Mutating a minibinder against the ribonuclease VapC

The starting design was a helical minibinder of 73 residues that laid its first helix against the ribonuclease VapC from Actinomycetota, with its second and fourth helices in support.

Target sequence: MIVLDACAAVDMVRETDEGAALSMLLVGGEKIVSPSIMPFEVCNAFWKYAHAGLLAKDQVARCASKAMDMVDEYCDDGDVLKEALSEAVRLGHPVYDMLYFVLARRLGATLFTLDRKLQGLCAENGVNCVFTDNEF

Starting binder sequence: MKKAILTLILIIYRLNKQGQRAAVDHGGRIILEVLDAPEADRQRVKDLFEELRRNPERAKEILRKIYRIVEAQ

In silico complex, binder last:
């Protein structure tokens, strides 16, 4: 089972080297889940690319739909929010990221994120996560 | 495609350190499906992933060999 973060999904759609590597890992039928805030984060990210002139405005909806369609099931954020807030306070990390962290921990899933601070936090706290640093 | 495969090998190394056997096996199968290389090199990569499955504690050594083969393509 995979928990997919918005930045990973955005980069999969953009076909960056990291996004393409993660896309290859997804080809295998493993169930993909995300917090229900993930679509809002995806939409905001593609809006930012278009606002910066890095994506044509008429492609924003298509790119956002493509990223959101990668997820098999959106989980109710209300079920994890209290724990996510508690962990955000305890670990000094933004609550929206902790929604992904807590969901991955509860499900025993692998978190797919490109946020290196969140990757490091997963390593320190025993949460399964992809890592994109150049460490052999 | 080459850079993405190289990135995936590094991700597989970390998945192996976490004990994620199914994800490592899946990553190896995907690399073999997409790798554009001579049959001898493809067979060597296949044998190295089989060795990794039997010897996960040697992942650094084994995955570096795979990385060098792919990088040379």
């Amino acid at each position: 089972m995979i928990v997919l973060d918005a930045c990973a999904a955005v980069d999969m759609v953009r076909e960056t080297d990291e996004g393409a590597a993660l896309s290859m890992l997804l080809v295998g039928g493993e169930k993909i889940v995300s917090p229900s805030i993930m679509p809002f984060e995806v939409c905001n990210a593609f809006w930012k690319y278009a606002h910066a002139g890095l994506l044509a405005k008429d492609q924003v909806a298509r790119c956002a739909s493509k990223a959101m369609d990668m997820v098999d099931e959106y989980c109710d954020d209300g079920d994890v929010l209290k724990e996510a807030l508690s962990e955000a306070v305890r670990l000094g990390h933004p609550v929206y990221d902790m929604l992904y962290f807590v969901l991955a921990r509860r499900l025993g899933a692998t978190l797919f994120t490109l946020d290196r601070k969140l990757q490091g936090l997963c390593a320190e706290n025993g949460v399964n996560c992809v890592f994109t640093d150049n460490e052999f | 495609m080459k850079k993405a495969i190289l990135t995936l090998i590094l991700i597989i190394y970390r998945l192996n350190k976490q004990g994620q056997r199914a994800a490592v096996d899946h990553g190896g199968r995907i690399i073999l499906e997409v790798l554009d290389a001579p049959e001898a090199d493809r067979q060597r990569v296949k044998d190295l992933f089989e060795e990794l499955r039997r010897n996960p504690e040697r992942a650094k050594e084994i995955l570096r060999k795979i990385y060098r083969i792919v990088e040379a393509q």

The site had two main parts: a largely helical stretch of the target from Asp17 to Gly28, and the target's tail from Asn128 to Phe136. The binder's first helix spanned both, its second lay against the helical stretch, and its fourth met target Phe136. All structures and outcomes described here were computed, and none was measured in an experiment.

The first step changed binder isoleucine 11 to valine and arginine 14 to isoleucine, and predicted affinity slipped. In the first helix, Ile11 had rested on target Val130, while Arg14 had touched target Phe131 and formed a salt bridge with target Asp133. The variant could not be placed reliably, perhaps because both side chains had lost reach. The starting design remained the running best.

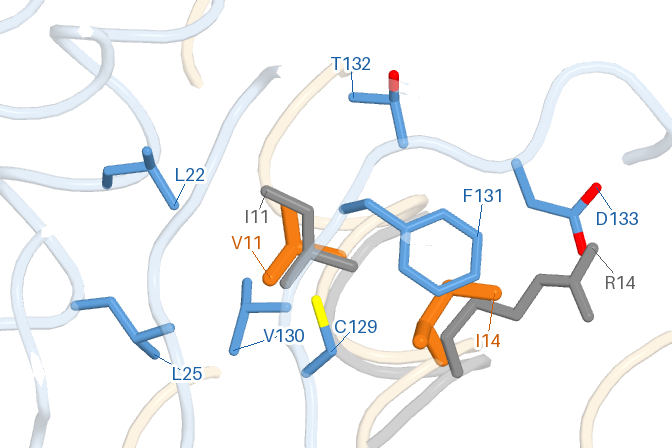
Binder isoleucine 11 to valine and arginine 14 to isoleucine near target Val130, Phe131 and Asp133, with old side chains gray, new ones orange and target residues blue. Throughout, dashed lines are the polar contacts of just the one model drawn; some don't hold up in repeat predictions, and the text doesn't count them.

After binder threonine 7 was changed to isoleucine, modelled binding improved. Thr7, in the first helix, had lain against target Glu18 and Ala21, and Ile7 kept both while also reaching target Asp17. A larger, nonpolar side chain probably covered the alanine and the carbon stems of the acidic residues better. The mutation was carried forward.

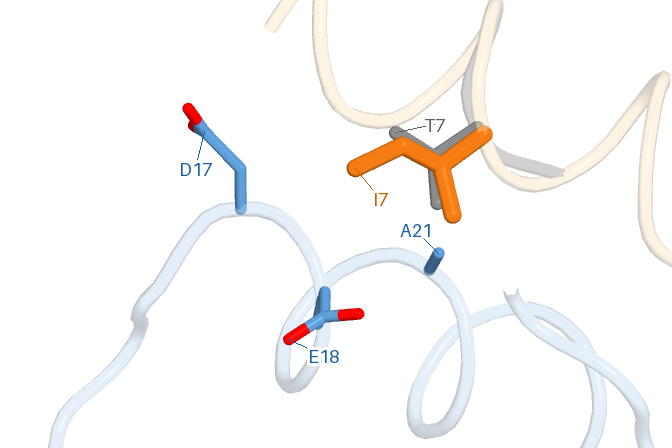
Binder threonine 7 to isoleucine beside target Asp17, Glu18 and Ala21.

With binder isoleucine 9 changed to tryptophan and tyrosine 13 to phenylalanine, the predicted interface became far weaker. Both original side chains had touched target Phe136, and the variant had no dependable pose. Tryptophan's bulk or the missing tyrosine hydroxyl could have been responsible, and neither mutation was kept.

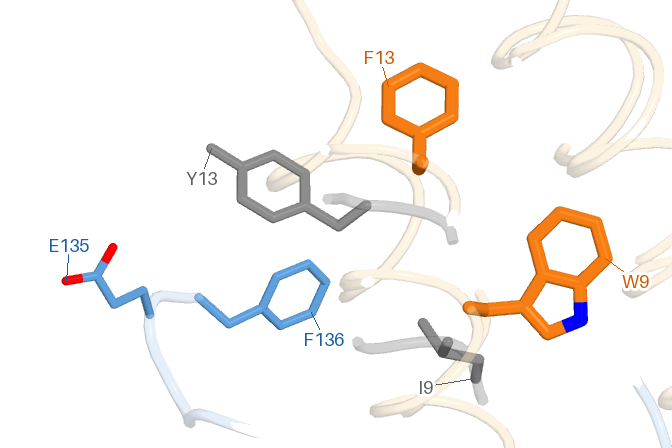
Binder isoleucine 9 to tryptophan and tyrosine 13 to phenylalanine, overlaid on the earlier pose near target Glu135 and Phe136.

The binder bearing leucine 8 to proline fell far short of the running best in the prediction. Leu8 had nestled against target Met24 and Leu25, and no convincing arrangement emerged without it. Proline lacks both leucine's reach and the backbone hydrogen that a helix uses for bonding, so it may have harmed both packing and shape.

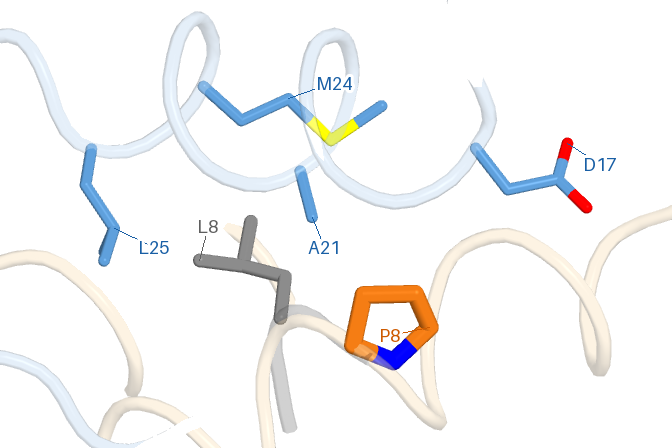
Binder leucine 8 to proline near target Ala21, Met24 and Leu25.

Introducing isoleucine 9 to threonine, glycine 27 to isoleucine, isoleucine 30 to tyrosine and lysine 60 to threonine into the binder sharply lowered its expected affinity. Binder Ile9 had met target Phe136, which binder Lys60 only grazed. In the second helix, Ile30 had covered target Met24 and Val27, and Gly27 had brushed target Leu25. The new pose was uncertain, leaving crowding by the second helix as just one possible cause.

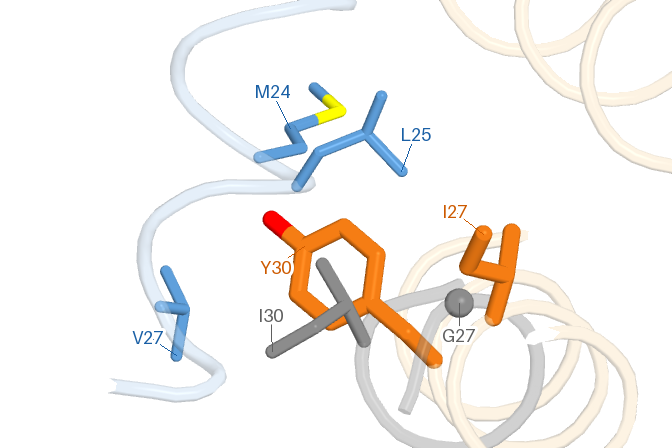
Binder isoleucine 30 to tyrosine and glycine 27 to isoleucine near target Met24, Leu25 and Val27.

Under the binder mutations methionine 1 to isoleucine, alanine 4 to glutamate, tyrosine 13 to phenylalanine and leucine 63 to threonine, computed binding was much worse. Binder Met1 had touched target Met24, binder Ala4 had faced target Ala20, and the other two had met target Phe136. No trustworthy placement resulted. Putting a charged glutamate where two alanines had met was plausibly costly, though it was not tested alone.

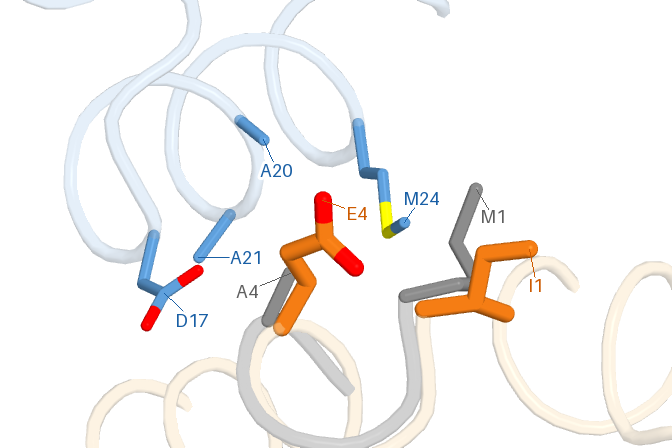
Binder alanine 4 to glutamate and methionine 1 to isoleucine near target Asp17, Ala20 and Met24.

When binder lysine 3 and glutamine 18 were each changed to methionine, predicted affinity dropped steeply. Met3 touched target Asp17 as the lysine had. Met18 leaned on target Phe131 but gave up glutamine's hydrogen bond to the backbone of target Cys129, and binder Leu15 lost target Leu25. This suggested that the glutamine amide helped anchor the end of the first helix.

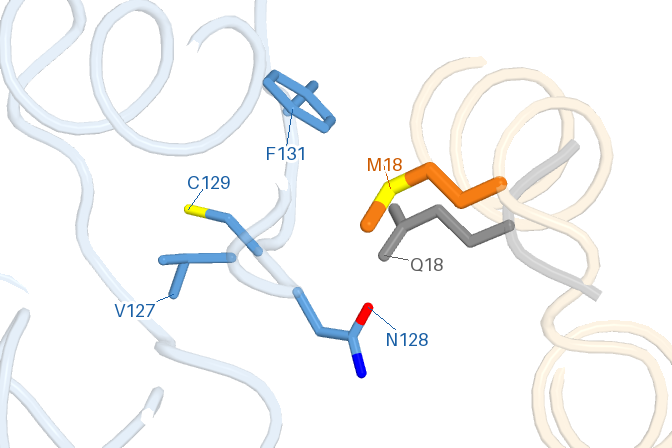
Binder glutamine 18 to methionine beside target Asn128, Cys129 and Phe131.

Modelled binding improved after binder arginine 14 was changed to histidine and glutamate 33 to leucine. His14 stayed on target Phe131 but lacked arginine's salt bridges to target Asp133 and Glu135. Binder Ile11 gained target Thr132, while binder Arg64 lost a hydrogen bond to the backbone of target Phe136. Position 33, in the second helix, had no lasting target contact in either form. A compact ring may have suited the tail, or leucine may have steadied the binder's helix. Both mutations were carried forward.

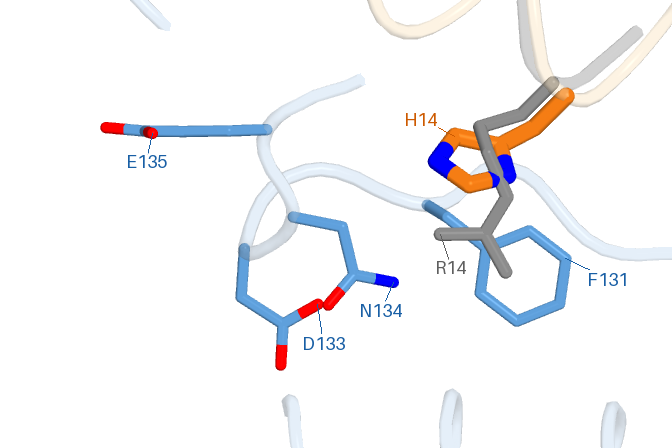
Binder arginine 14 to histidine beside target Phe131, Asp133 and Glu135.

With binder histidine 14 changed to phenylalanine and isoleucine 30 to tryptophan, the computed interface became weaker. Both kept their packing partners, and Trp30 added a hydrogen bond to the backbone of target Met24. However, binder His26 traded its bonds to the backbone of target Leu25 and Val27 for bonding to target Met24, and binder Lys60 left target Phe136. The larger rings may have shifted the binder's seating.

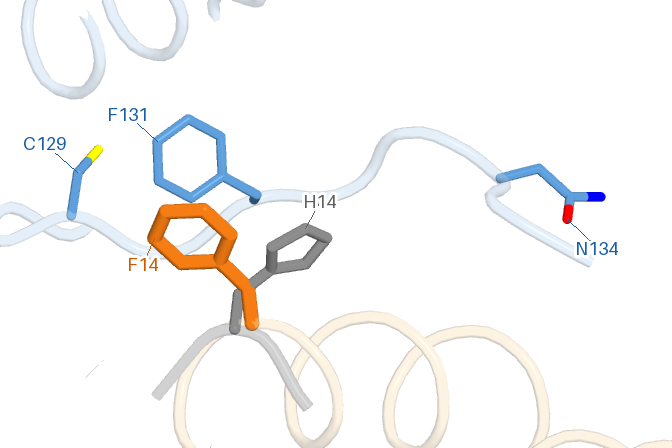
Binder histidine 14 to phenylalanine beside target Cys129, Phe131 and Asn134.

The binder bearing leucine 15 to threonine was predicted to underperform the running best by a wide margin. Leu15, in the first helix, had pressed against target Leu25, and the variant found no well-defined pose. Threonine was probably too short and polar to replace that nonpolar contact.

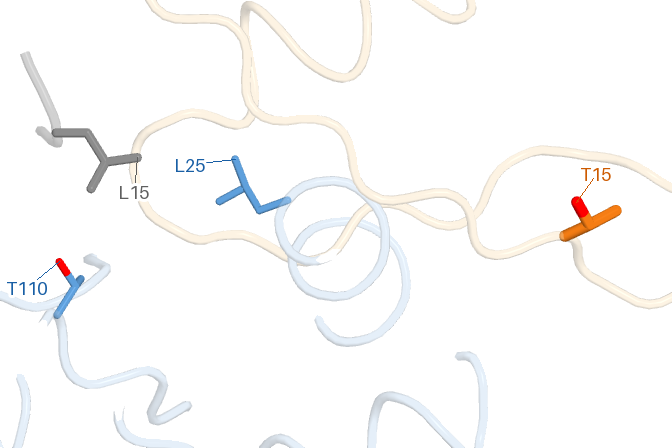
Binder leucine 15 to threonine, overlaid on the earlier pose near target Leu25 and Thr110.

Introducing glycine 28 to serine, isoleucine 30 to alanine, alanine 40 to glutamate and arginine 64 to isoleucine into the binder raised its predicted affinity. Ala30 kept target Met24 but not target Val27, Ile64 stayed on target Phe136, and binder positions 28 and 40 had no stable target contact before or after. Binder Met1 also lost target Met24, and binder His26 lost target Leu25. The contacts did not explain the gain. All four mutations entered the running best.

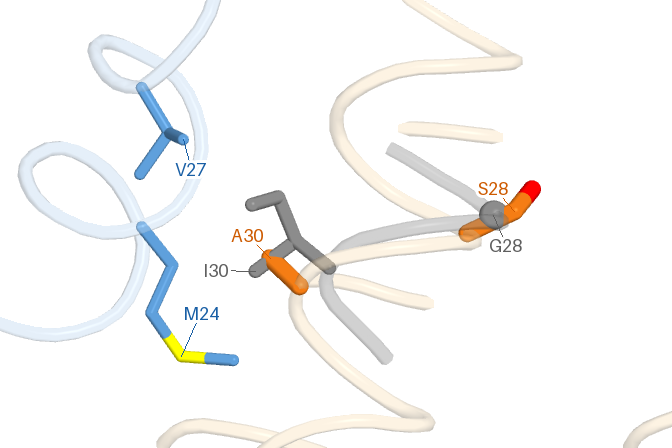
Binder isoleucine 30 to alanine and glycine 28 to serine, shown with target Met24 and Val27.

Under the binder mutations leucine 10 to lysine, isoleucine 11 to leucine, isoleucine 31 to tryptophan and valine 34 to methionine, modelled binding was worse. Lys10 gained a hydrogen bond to the backbone of target Asn134 but lost target Glu135. Leu11 moved from target Val130 and Thr132 to target Ala21 and Leu25. Binder Met34 settled on target Met24, which binder Trp31 only skimmed and binder Ala30 released. Since binder Leu63 also left target Phe136, a looser hold on the tail was a plausible cause.

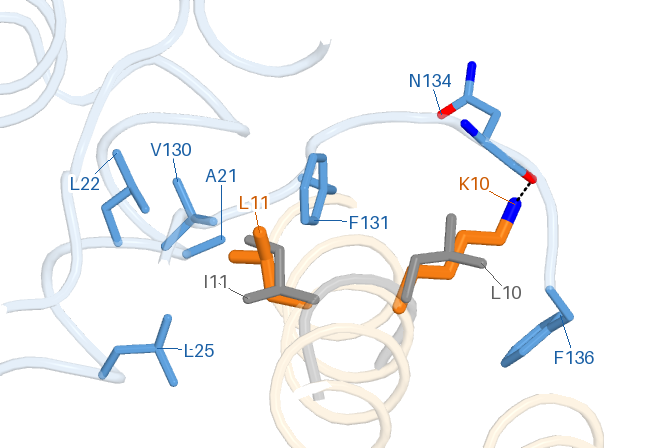
Binder isoleucine 11 to leucine and leucine 10 to lysine near target Ala21, Leu25, Val130 and Asn134.

When binder arginine 58 was changed to lysine and isoleucine 64 to arginine, expected affinity was roughly preserved. Position 58 sat in a loop with no regular target contact, and either side chain at position 64 lay against target Phe136. Arginine's carbon stem could apparently stand in for isoleucine. The running best stayed as it was.

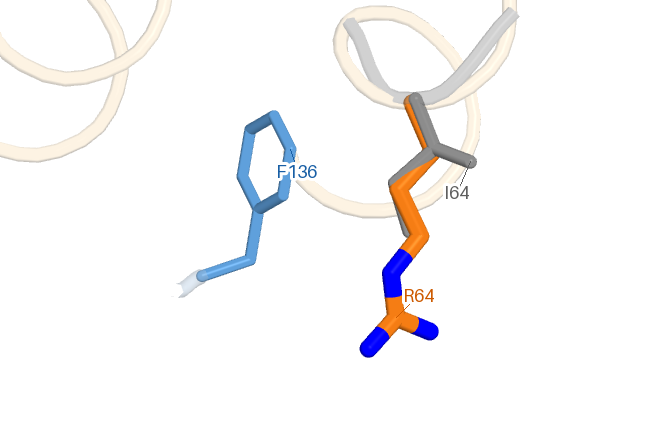
Binder isoleucine 64 to arginine beside target Phe136.

After the binder mutations isoleucine 7 to methionine, leucine 8 to valine, tyrosine 13 to glutamine and glutamine 18 to arginine, predicted binding deteriorated greatly. Met7 lost target Ala21, and the shorter Val8 touched that alanine in place of target Leu25. Gln13 still met target Phe136, but Arg18 lacked the hydrogen bond to target Cys129. Binder Ile11 and Leu15 also lost target Val130 and Leu25, respectively, so the damage may have been spread along the helix.

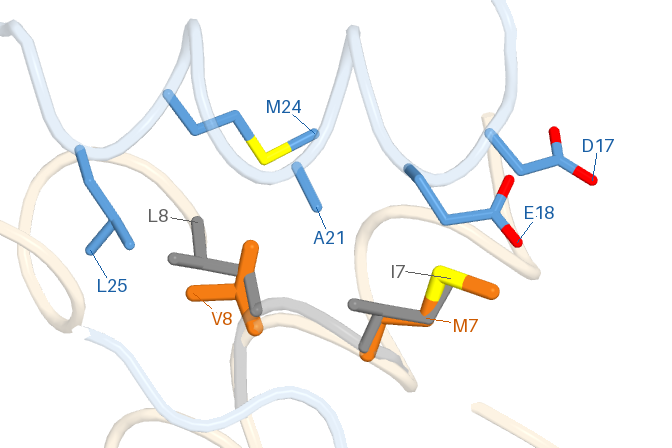
Binder isoleucine 7 to methionine and leucine 8 to valine near target Glu18, Ala21, Met24 and Leu25.

With binder leucine 8 changed to methionine, histidine 14 to phenylalanine, histidine 26 to leucine and alanine 30 to valine, the modelled interface became much weaker. Every mutated position kept its partners, and Met8 added target Ala21. Elsewhere, binder Leu10 lost target Glu135 and binder Leu15 lost target Leu25, shifts that only partly explained so large a decline.

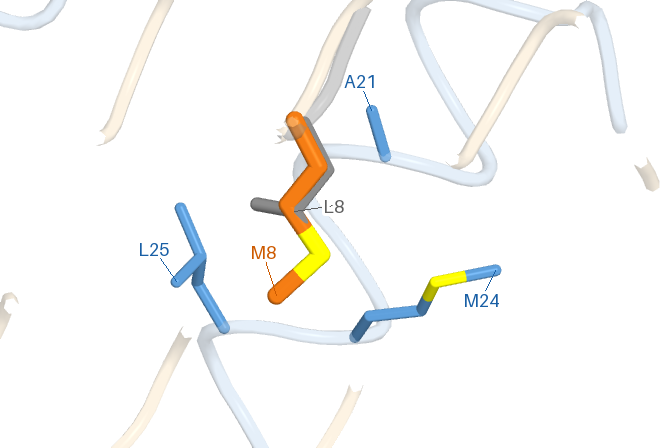
Binder leucine 8 to methionine beside target Ala21, Met24 and Leu25.

The binder bearing leucine 8 to arginine was computed to trail the running best badly. Leucine had fitted against target Met24 and Leu25, whereas the variant could not be positioned with confidence. Those nonpolar neighbours probably offered nothing to offset the cost of burying a charge.

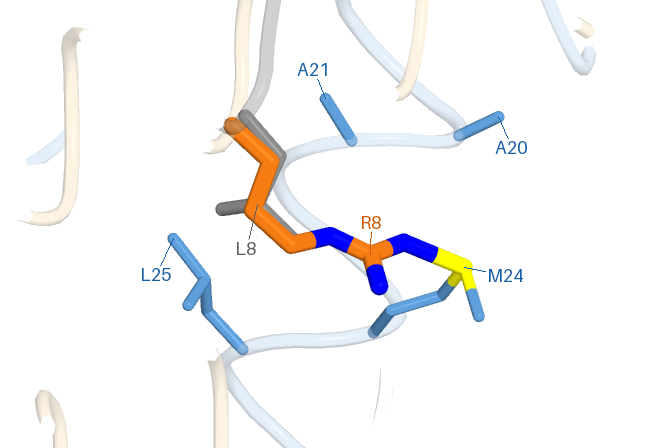
Binder leucine 8 to arginine near target Ala20, Ala21, Met24 and Leu25.

Introducing leucine 8 to tryptophan into the binder greatly lowered its predicted affinity. No reliable pose replaced the one in which leucine met target Met24 and Leu25. Tryptophan is also hydrophobic, so size and shape seemed to matter here too.

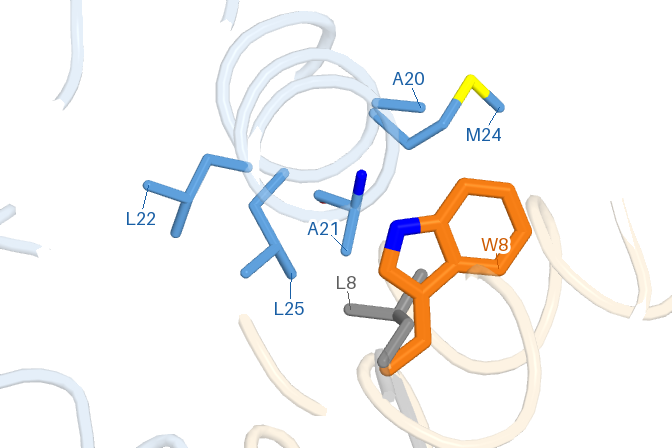
Binder leucine 8 to tryptophan near target Ala21, Leu22, Met24 and Leu25.

Under the binder mutations tyrosine 13 to threonine and alanine 30 to glutamate, computed binding was far worse. Thr13 no longer held target Phe136, binder Ile9 lost it too, and binder Leu10 lost target Glu135. Glu30 stayed on target Met24, placing a charge beside a nonpolar side chain. Either change could have outweighed the new contacts from binder His26 to target Met24 and Val27.

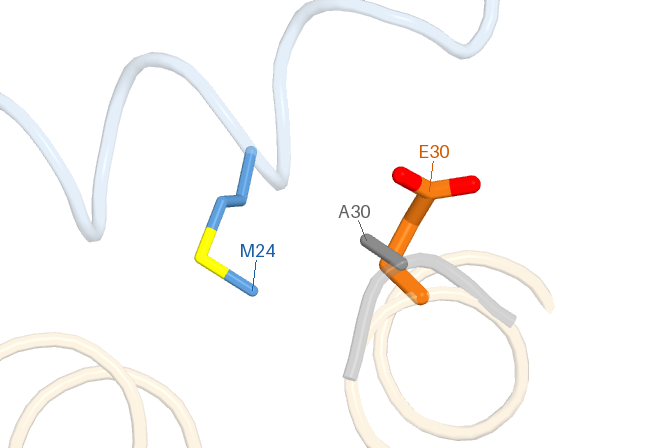
Binder alanine 30 to glutamate beside target Met24.

The best design overall came from the eleventh step and was predicted to bind far better than the start, with a confidently modelled interface. It carried threonine 7 to isoleucine, arginine 14 to histidine, glycine 28 to serine, isoleucine 30 to alanine, glutamate 33 to leucine, alanine 40 to glutamate and arginine 64 to isoleucine.

Final binder sequence: MKKAILILILIIYHLNKQGQRAAVDHGSRAILLVLDAPEEDRQRVKDLFEELRRNPERAKEILIKIYRIVEAQ

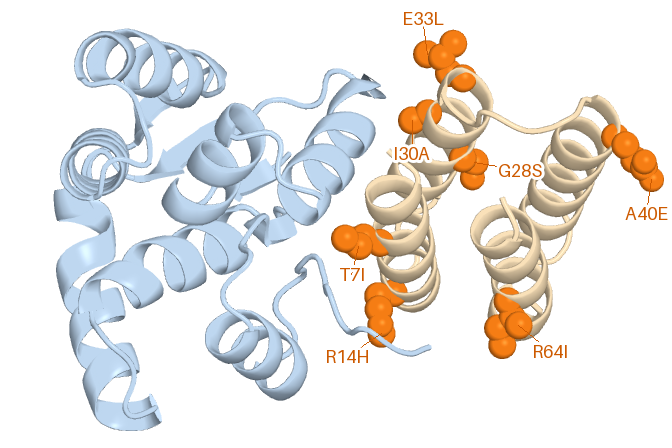
The whole final complex, with the target pale blue, the binder pale orange and side chains that differ from the start as orange spheres.

Against the target's helical stretch, the predictions favored medium-sized nonpolar side chains: binder Ile7 over target Ala21, binder Leu8 on target Met24 and Leu25, and binder Leu15 on target Leu25. These preferences had the clearest support, because each position was mutated alone. The residues to avoid were proline, arginine and tryptophan at binder position 8, and threonine at positions 7 and 15.

Along the tail, the evidence came from combined mutations and was less direct. The favored design set binder Ile11 on target Val130 and Thr132, binder His14 on target Phe131, and the amide of binder Gln18 against the backbone of target Cys129. It surrounded target Phe136 with rings and carbon chains from binder Ile9, Leu10, Tyr13 and the fourth helix, where position 64 accepted isoleucine or arginine. Salt bridges from binder position 14 were dispensable, and alanine sufficed at position 30. Variants that put aromatic bulk or charge at that position, or replaced binder Tyr13 or Gln18, all fared worse in the predictions.